The target is a halobacterial output domain-containing protein from Natrialbaceae: MGNLIQRSQTQFVTEIVTRVSEMEGTDPLDLPPLYDSIDPEALDRLADSSEIRFEYAGYSIAIENGTITIDQ

The starting binder is a nanobody, numbered sequentially along its chain: QLQLVESGGGLVQPGGSLRLSCEASGFTGRFLIMAWYRQAPGKQRELVAFILEDGGTYYADSVKGRFTISRDNAKNTVYLQMNSLRPEDTAIYYCAKAGRGPSGRLEKYWGKGTPVTVSS

This is the structural model for those sequences.
Amino acid sequence: MGNLIQRSQTQFVTEIVTRVSEMEGTDPLDLPPLYDSIDPEALDRLADSSEIRFEYAGYSIAIENGTITIDQ
Amino acid sequence: QLQLVESGGGLVQPGGSLRLSCEASGFTGRFLIMAWYRQAPGKQRELVAFILEDGGTYYADSVKGRFTISRDNAKNTVYLQMNSLRPEDTAIYYCAKAGRGPSGRLEKYWGKGTPVTVSS
């Protein structure tokens, strides 16, 4: 069975939450809600065509050309 | 009175299927993450799957390709479709949700659990 998830199909929110959860070693339900930092629906709508930068859970998040960069 | 009520657990043979439901009531505001966890006897509770506000989903490696999480926002219900069940899937399955109570504080809520037994 091949890879069932494609990033170009509004998976930015899931990727960000998952990667931050792993970097923190924290259950995803214990992370701050993403919508406190950015509107998740707007993020998924615009990220394929825009450069987006915001802060989440103490990390700097950048999305450029569909590539997500997460820095402390 | 914030509640999560699981249903759909039971006894099933290996290779069988079950569909779990978790109905959320009393929550206000925006949808937050909802998840399924499970706890087998003598083991720690583990994350099985979660679903986000935008419909994005995550699965633990042990269930990928066999389990599917989904939701029906009109019914405030989240489902876990479990296919190709194995004896190691035997556990109590818990629904969990991050949400805001009357005070507005973000909190994690748990259902009481629904038992699933996979046995020949």
């Amino acid at each position: 069975m091949g890879n069932l998830i494609q990033r170009s199909q509004t998976q930015f929110v899931t990727e960000i939450v998952t990667r931050v959860s792993e970097m923190e070693g924290t259950d995803p339900l214990d992370l701050p809600p993403l919508y406190d930092s950015i509107d998740p629906e707007a993020l998924d709508r615009l990220a394929d065509s825009s450069e987006i930068r915001f802060e989440y859970a103490g990390y700097s998040i950048a999305i450029e050309n569909g590539t997500i960069t997460i820095d402390q | 009175q914030l509640q999560l009520v699981e249903s759909g657990g039971g006894l099933v043979q290996p290779g069988g299927s079950l569909r779990l439901s978790c109905e959320a009531s009393g929550f206000t505001g925006r949808f937050l993450i909802m998840a399924w966890y499970r706890q087998a006897p003598g083991k720690q509770r583990e994350l099985v799957a979660f679903i986000l506000e935008d419909g994005g989903t995550y699965y633990a490696d042990s269930v990928k390709g066999r389990f599917t999480i989904s939701r029906d926002n009109a019914k405030n219900t989240v489902y876990l479709q479990m296919n190709s069940l194995r004896p190691e899937d035997t556990a109590i399955y818990y629904c969990a949700k991050a949400g805001r109570g009357p005070s507005g504080r973000l909190e994690k809520y748990w259902g009481k659990g629904t038992p699933v037994t996979v046995s020949s």

Every structure and outcome here is a computed prediction, not a measurement.

Is p.Phe50Leu + p.Glu53Met positive, negative or null for the nanobody's affinity? Strongly negative, the prediction says, so the starting design remains the incumbent. In CDR2, Phe50 rests against target Pro28, while Glu53 lies near the like-charged target Glu41. The edited binder cannot be placed with confidence. Losing the ring may cost more than removing the charge gains, but the two effects cannot be separated.

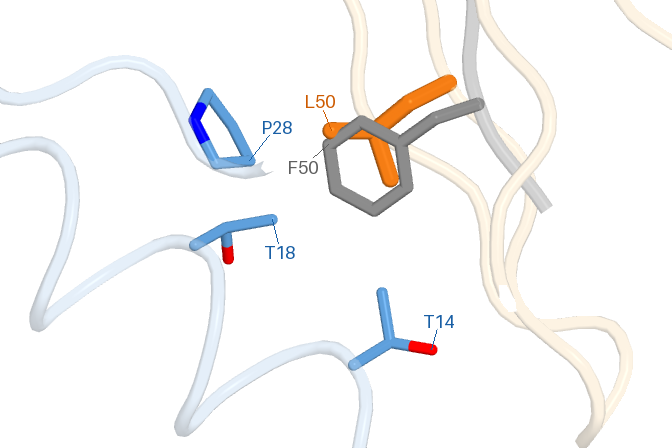
The p.Phe50Leu site, with the old side chain in gray, the new one in orange, and target Thr14, Thr18 and Pro28 in blue. In every panel, a dashed line is a polar contact in that particular model; only those that persist from model to model count as bonds in the text.

Does p.Gly56Leu + p.Arg100Phe compromise binding? Yes, predicted binding is badly compromised, and the incumbent stays. Binder Gly56 only grazes target Gln11 and Thr14, whereas Arg100 in CDR3 forms a salt bridge with target Asp36. Phenylalanine cannot supply that charge, and leucine may crowd CDR2, though no reliable complex emerges to confirm either idea.

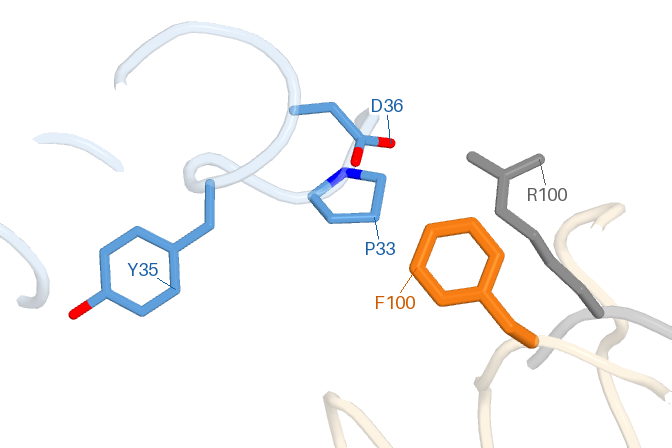
The p.Arg100Phe site beside target Pro33, Tyr35 and Asp36.

Would p.Gly56Ile + p.Lys108Asp count as affinity maturation? No, it sharply erodes predicted affinity and is dropped. Lys108 in CDR3 lies against target Leu29 and pairs with target Asp27 and Asp30. The variant has no dependable binding mode. An aspartate facing those acids would plausibly be repelled, although added bulk at binder position 56 may also hurt.

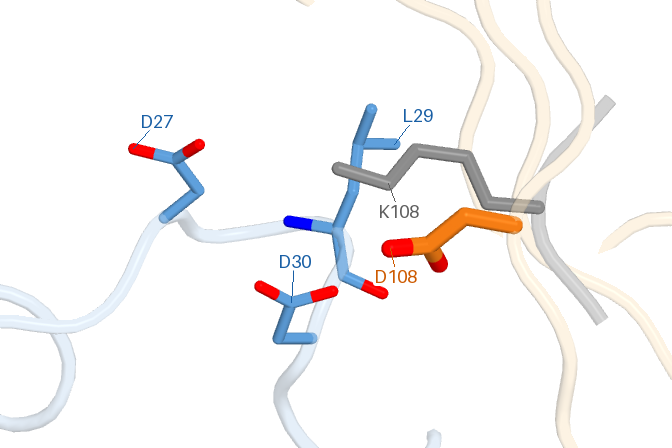
The p.Lys108Asp site with target Asp27, Leu29 and Asp30.

How would you rate p.Glu107Arg: positive, negative or null? Positive for predicted affinity, and this design becomes the incumbent. Neither glutamate nor arginine at this CDR3 position touches the target consistently, so direct contacts do not explain the gain. Perhaps a more positive binder suits a site so rich in aspartates.

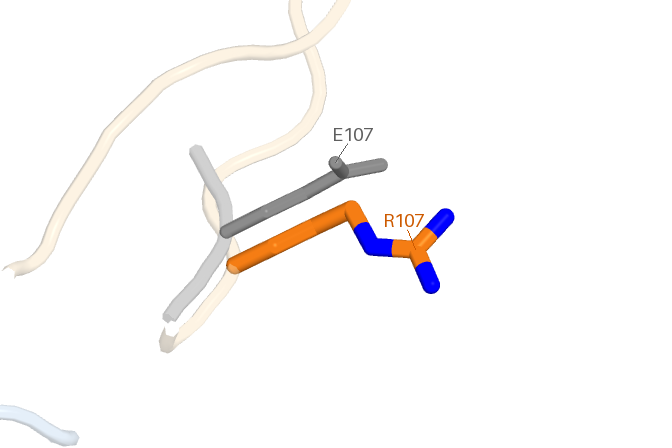
The p.Glu107Arg site, with no target residue near enough to draw.

Can you tell whether p.Leu32Lys + p.Glu53Asp compromises binding? It does, severely, in the prediction, and the incumbent holds. Leu32 in CDR1 sits against target Pro33 and Tyr35, while binder Glu53 merely brushes that stretch and target Glu41. The new complex is too uncertain to read. Putting a charge against those rings is a plausible cost, but the shorter acid could contribute.

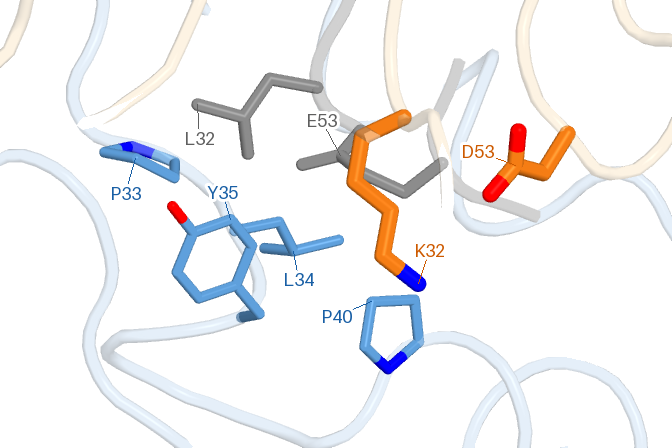
The p.Leu32Lys + p.Glu53Asp sites with target Pro33, Leu34, Tyr35 and Pro40.

Would p.Arg30Ser + p.Phe50Tyr mature affinity? No, computed affinity falls steeply, and neither edit is kept. Arg30 in CDR1 leans on target Tyr35, a contact serine gives up. Binder Tyr50 stays on target Pro28, meets Thr14, and hydrogen-bonds to the Thr14 backbone and to Thr18. New hydrogen bonds are thus no guarantee of improvement: the lost arginine may outweigh them, or the hydroxyl may be costly to bury.

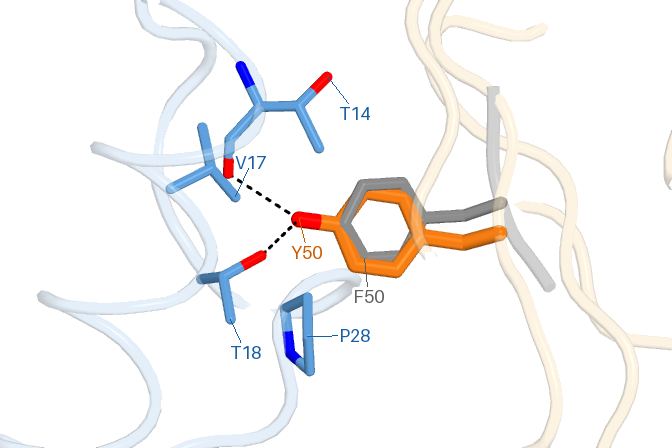
The p.Phe50Tyr site among target Thr14, Val17, Thr18 and Pro28.

Positive, negative or null: where does p.Met34Glu fall? It is predicted to be strongly negative, so the incumbent stands. This CDR1 position has no stable target contact before or after, yet the interface shifts. Binder Arg30 leaves target Tyr35, binder Leu52 leaves target Val17, and binder Asp54 moves from target Val13 to Tyr35, while binder Tyr37 gains target Leu29. This methionine usually points into a nanobody's core, where a charge could unsettle the loops.

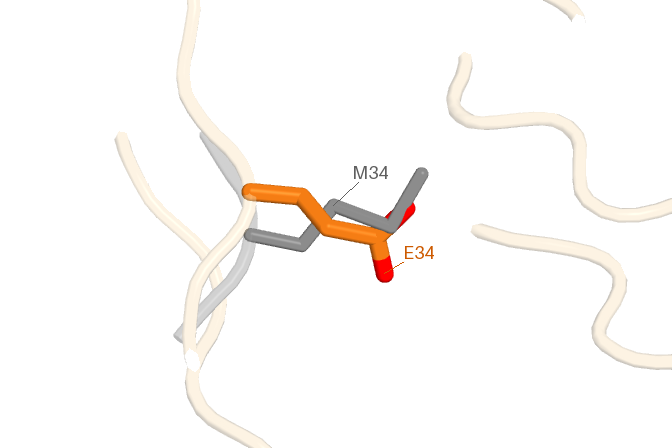
The p.Met34Glu site, with no target residue within drawing range.

Is binding compromised by p.Pro102Ser? No, modelled binding is about the same, and without a gain the incumbent stays. Neither proline nor serine at this CDR3 position engages the target steadily, which suggests the loop can do without the proline's rigidity.

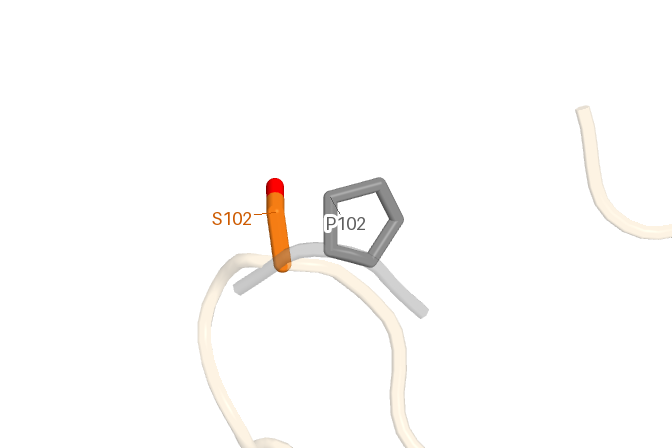
The p.Pro102Ser site, with no target residue close enough to show.

Would you call p.Lys97Tyr an affinity-maturing edit? No, expected affinity erodes greatly, and the edit is discarded. Lys97 in CDR3 only skims target Leu29, yet with tyrosine there the binder finds no convincing placement. So faint a contact does not explain the loss; the lysine may matter for loop shape or overall charge.

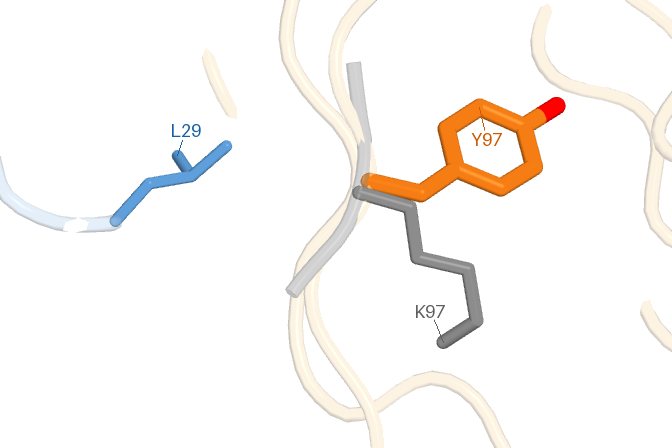
The p.Lys97Tyr site next to target Leu29.

How does p.Gly55Ala + p.Arg100Lys rate for affinity? Negative, as computed, and the incumbent is unchanged. Position 55 in CDR2 makes no lasting target contact either way. Binder Lys100 keeps the positive charge but loses the salt bridge to target Asp36, and binder Leu52 slips off target Val17. Arginine's reach and broad guanidinium group may be what counts, although replacing a loop glycine could carry its own cost.

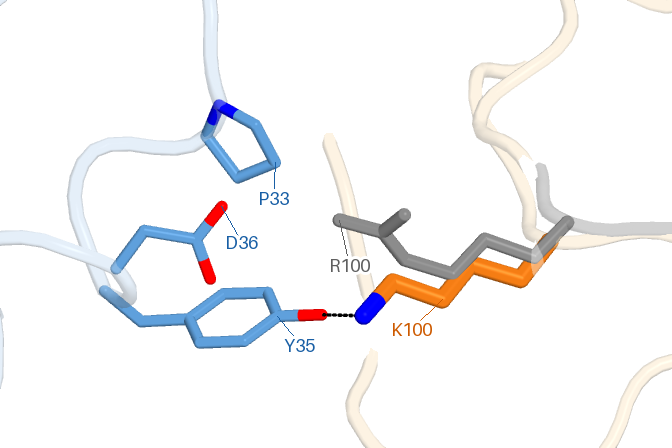
The p.Arg100Lys site with target Pro33, Tyr35 and Asp36.

Does binding suffer with p.Arg30Ser + p.Ile33Met? Yes, it is predicted to suffer greatly, and both edits are set aside. In CDR1, Met33 covers target Pro28 and Leu29 as isoleucine does, while Ser30 again gives up target Tyr35. Elsewhere, binder Tyr37 gains target Leu29 and binder Leu52 loses target Val17. Suspicion falls on the serine, though this round does not isolate it.

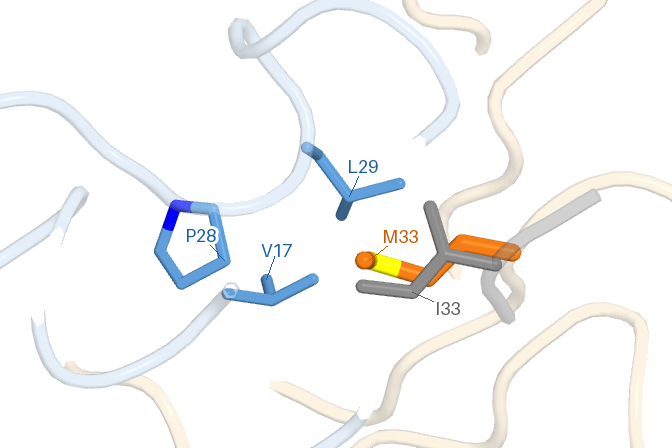
The p.Ile33Met site beside target Val17, Pro28 and Leu29.

Would p.Ala35Val qualify as maturing affinity? No, predicted affinity stays about flat, and the incumbent keeps its alanine. Both side chains at this CDR1 position touch target Leu29. With valine, binder Tyr37 and Trp110 also reach that leucine, but binder Lys108 loses its salt bridge to target Asp27. The gains and the loss may simply cancel.

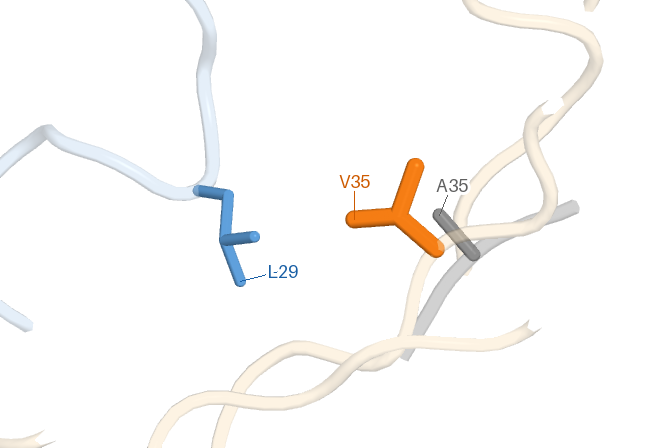
The p.Ala35Val site and target Leu29.

Would you rate p.Leu32Tyr + p.Gly101Asp positive, negative or null? Positive for predicted affinity, and both edits join Arg107 in a new incumbent. Binder Tyr32 keeps leucine's contacts with target Pro33 and Tyr35, adds Pro32, and hydrogen-bonds to the backbone of Pro28. Around it, binder Arg30 gains a salt bridge to target Asp39, and binder Tyr37 and Ala98 close on target Leu29. Asp101 in CDR3, like the glycine, has no persistent target contact. The contacts point to the tyrosine, whose ring suits a proline-rich surface, but the gain belongs to the pair.

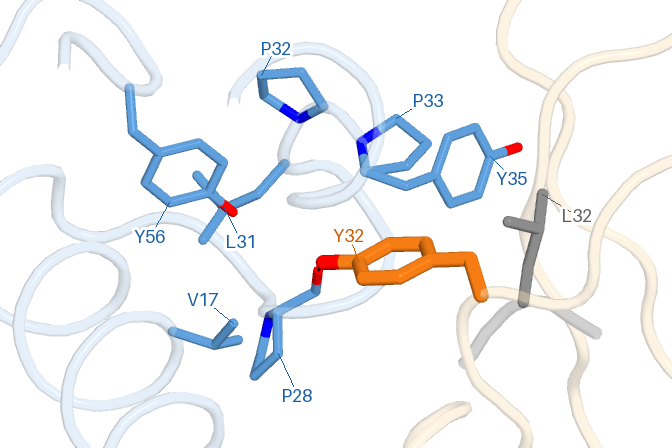
The p.Leu32Tyr site among target residues including Pro28, Pro32, Pro33 and Tyr35.

Does p.Tyr32Gly compromise binding? Yes, modelled binding is far weaker, and the tyrosine stays. Glycine gives up the hydrogen bond to target Pro28 and the packing against Pro32 and Pro33, leaving just a glancing touch on Tyr35. Binder Tyr37 also loses target Leu29, and binder Arg100 loses target Pro33. This lone edit shows that the side chain matters in the prediction, perhaps partly by steadying its neighbours.

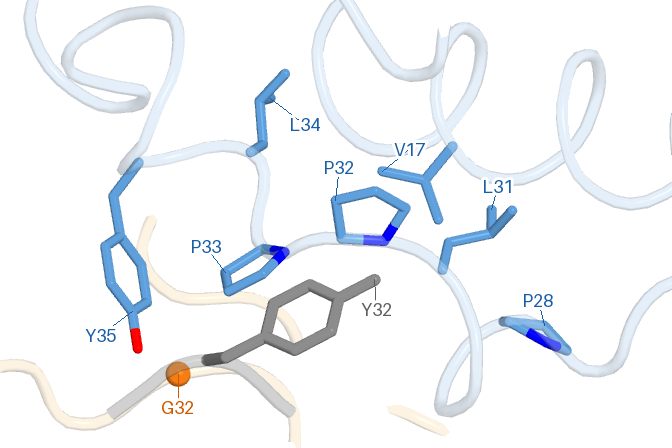
The p.Tyr32Gly site with target residues including Pro28, Pro32, Pro33 and Tyr35.

Is p.Arg30Ser + p.Tyr32Leu an affinity-maturing change? No, it erodes computed affinity heavily, and the incumbent remains. Binder Arg30 lies along target Tyr35, makes a backbone hydrogen bond to it and pairs with target Asp39; serine does none of this. Binder Leu32 retains only target Pro33, and binder Asp54 comes away from target Val13. Both edits thin the grip on the same target loop, so both may contribute.

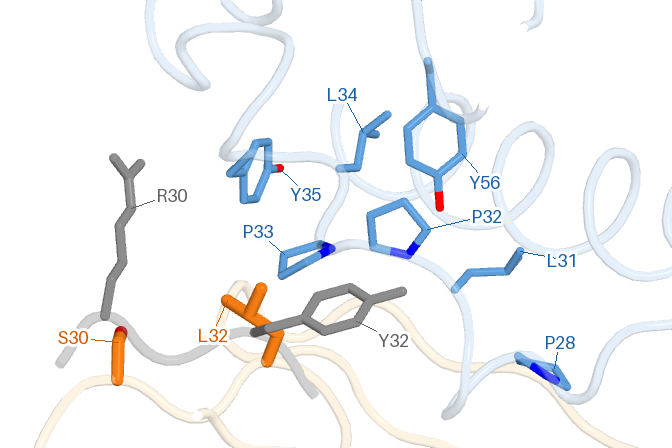
The p.Arg30Ser + p.Tyr32Leu sites with target residues including Pro28, Pro32, Pro33 and Tyr35.

Is p.Lys97Leu + p.Arg100Val positive, negative or null? Strongly negative for expected affinity, so neither is carried forward. Binder position 97 hardly reaches target Leu29 with either side chain. Binder Val100 still touches target Pro33 but loses the packing and salt bridge with Asp36. The binder also loses the links from its Arg30 to target Asp39, its Tyr32 to the target Pro28 backbone, and its Asp54 to target Val13. Stripping positive charge from CDR3 probably suits this acidic surface poorly.

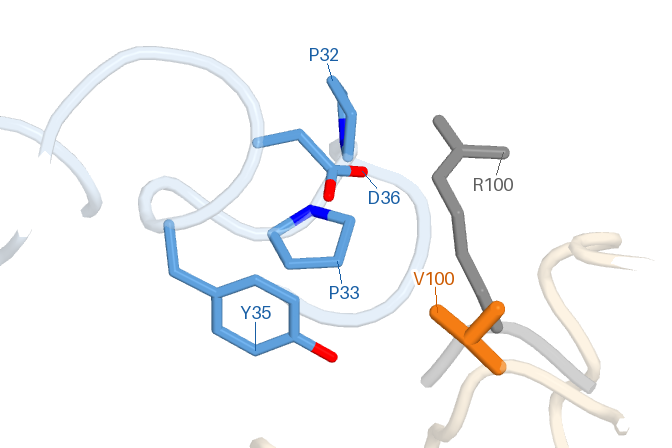
The p.Arg100Val site beside target Pro32, Pro33, Tyr35 and Asp36.

Will p.Phe50Ser + p.Arg100Tyr compromise binding? Yes, predicted binding weakens, and the incumbent stays. Binder Ser50 abandons target Thr14 and Pro28. Binder Tyr100 still lies against target Pro33 and Asp36, with a hydrogen bond replacing the salt bridge. CDR2 rearranges, its Glu53 and Asp54 making new contacts with target Val13 as its Leu52 withdraws, and binder Ala35 loses target Leu29. The missing ring, the missing charge or both could be responsible.

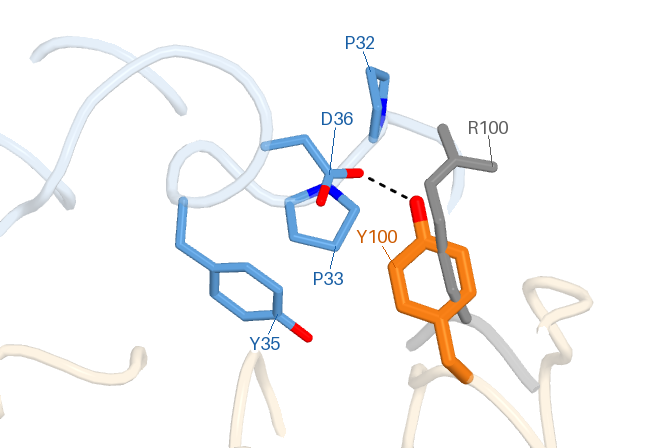
The p.Arg100Tyr site with target Pro32, Pro33, Tyr35 and Asp36.

The best design overall carries p.Leu32Tyr + p.Gly101Asp + p.Glu107Arg, has a confidently modelled interface, and is predicted to bind far better than the start. Its sequence is: QLQLVESGGGLVQPGGSLRLSCEASGFTGRFYIMAWYRQAPGKQRELVAFILEDGGTYYADSVKGRFTISRDNAKNTVYLQMNSLRPEDTAIYYCAKAGRDPSGRLRKYWGKGTPVTVSS

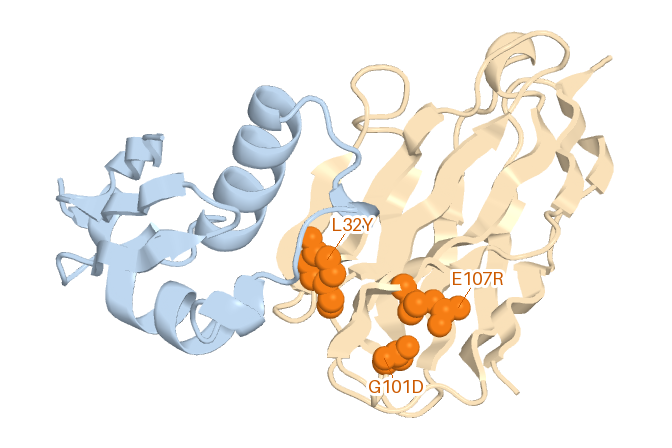
The whole final complex, with the target in pale blue, the binder in pale orange, and the side chains that differ from the start as orange spheres.

What, then, does this target want from a binder? The predictions favor aromatic and nonpolar side chains against its proline-rich stretch from Pro28 to Tyr35. Tyrosine at binder position 32 offers both a ring for packing and a hydrogen bond to the target backbone. Binder Phe50 and Leu47 cover target Pro28, while binder Ile33, Ala35, Tyr37 and Ala98 surround target Leu29, with valine tolerated at 35. Binder Leu52 and Tyr58 extend the contact onto the target helix bearing Val13, Thr14 and Thr18.

Around that patch, the predictions favor long, positive side chains facing the target's aspartates: binder Arg30 for Asp39, Arg100 for Asp36 and Lys108 for Asp30. Arginine at binder position 107 helps without any steady contact.

They disfavor glycine at binder position 32, glutamate at 34 and tyrosine at 97, each costly alone. Every design that replaces binder Arg30, Phe50, Glu53, Arg100 or Lys108, or enlarges Gly55 or Gly56, also fares worse, although those edits all come in pairs and their individual costs remain uncertain.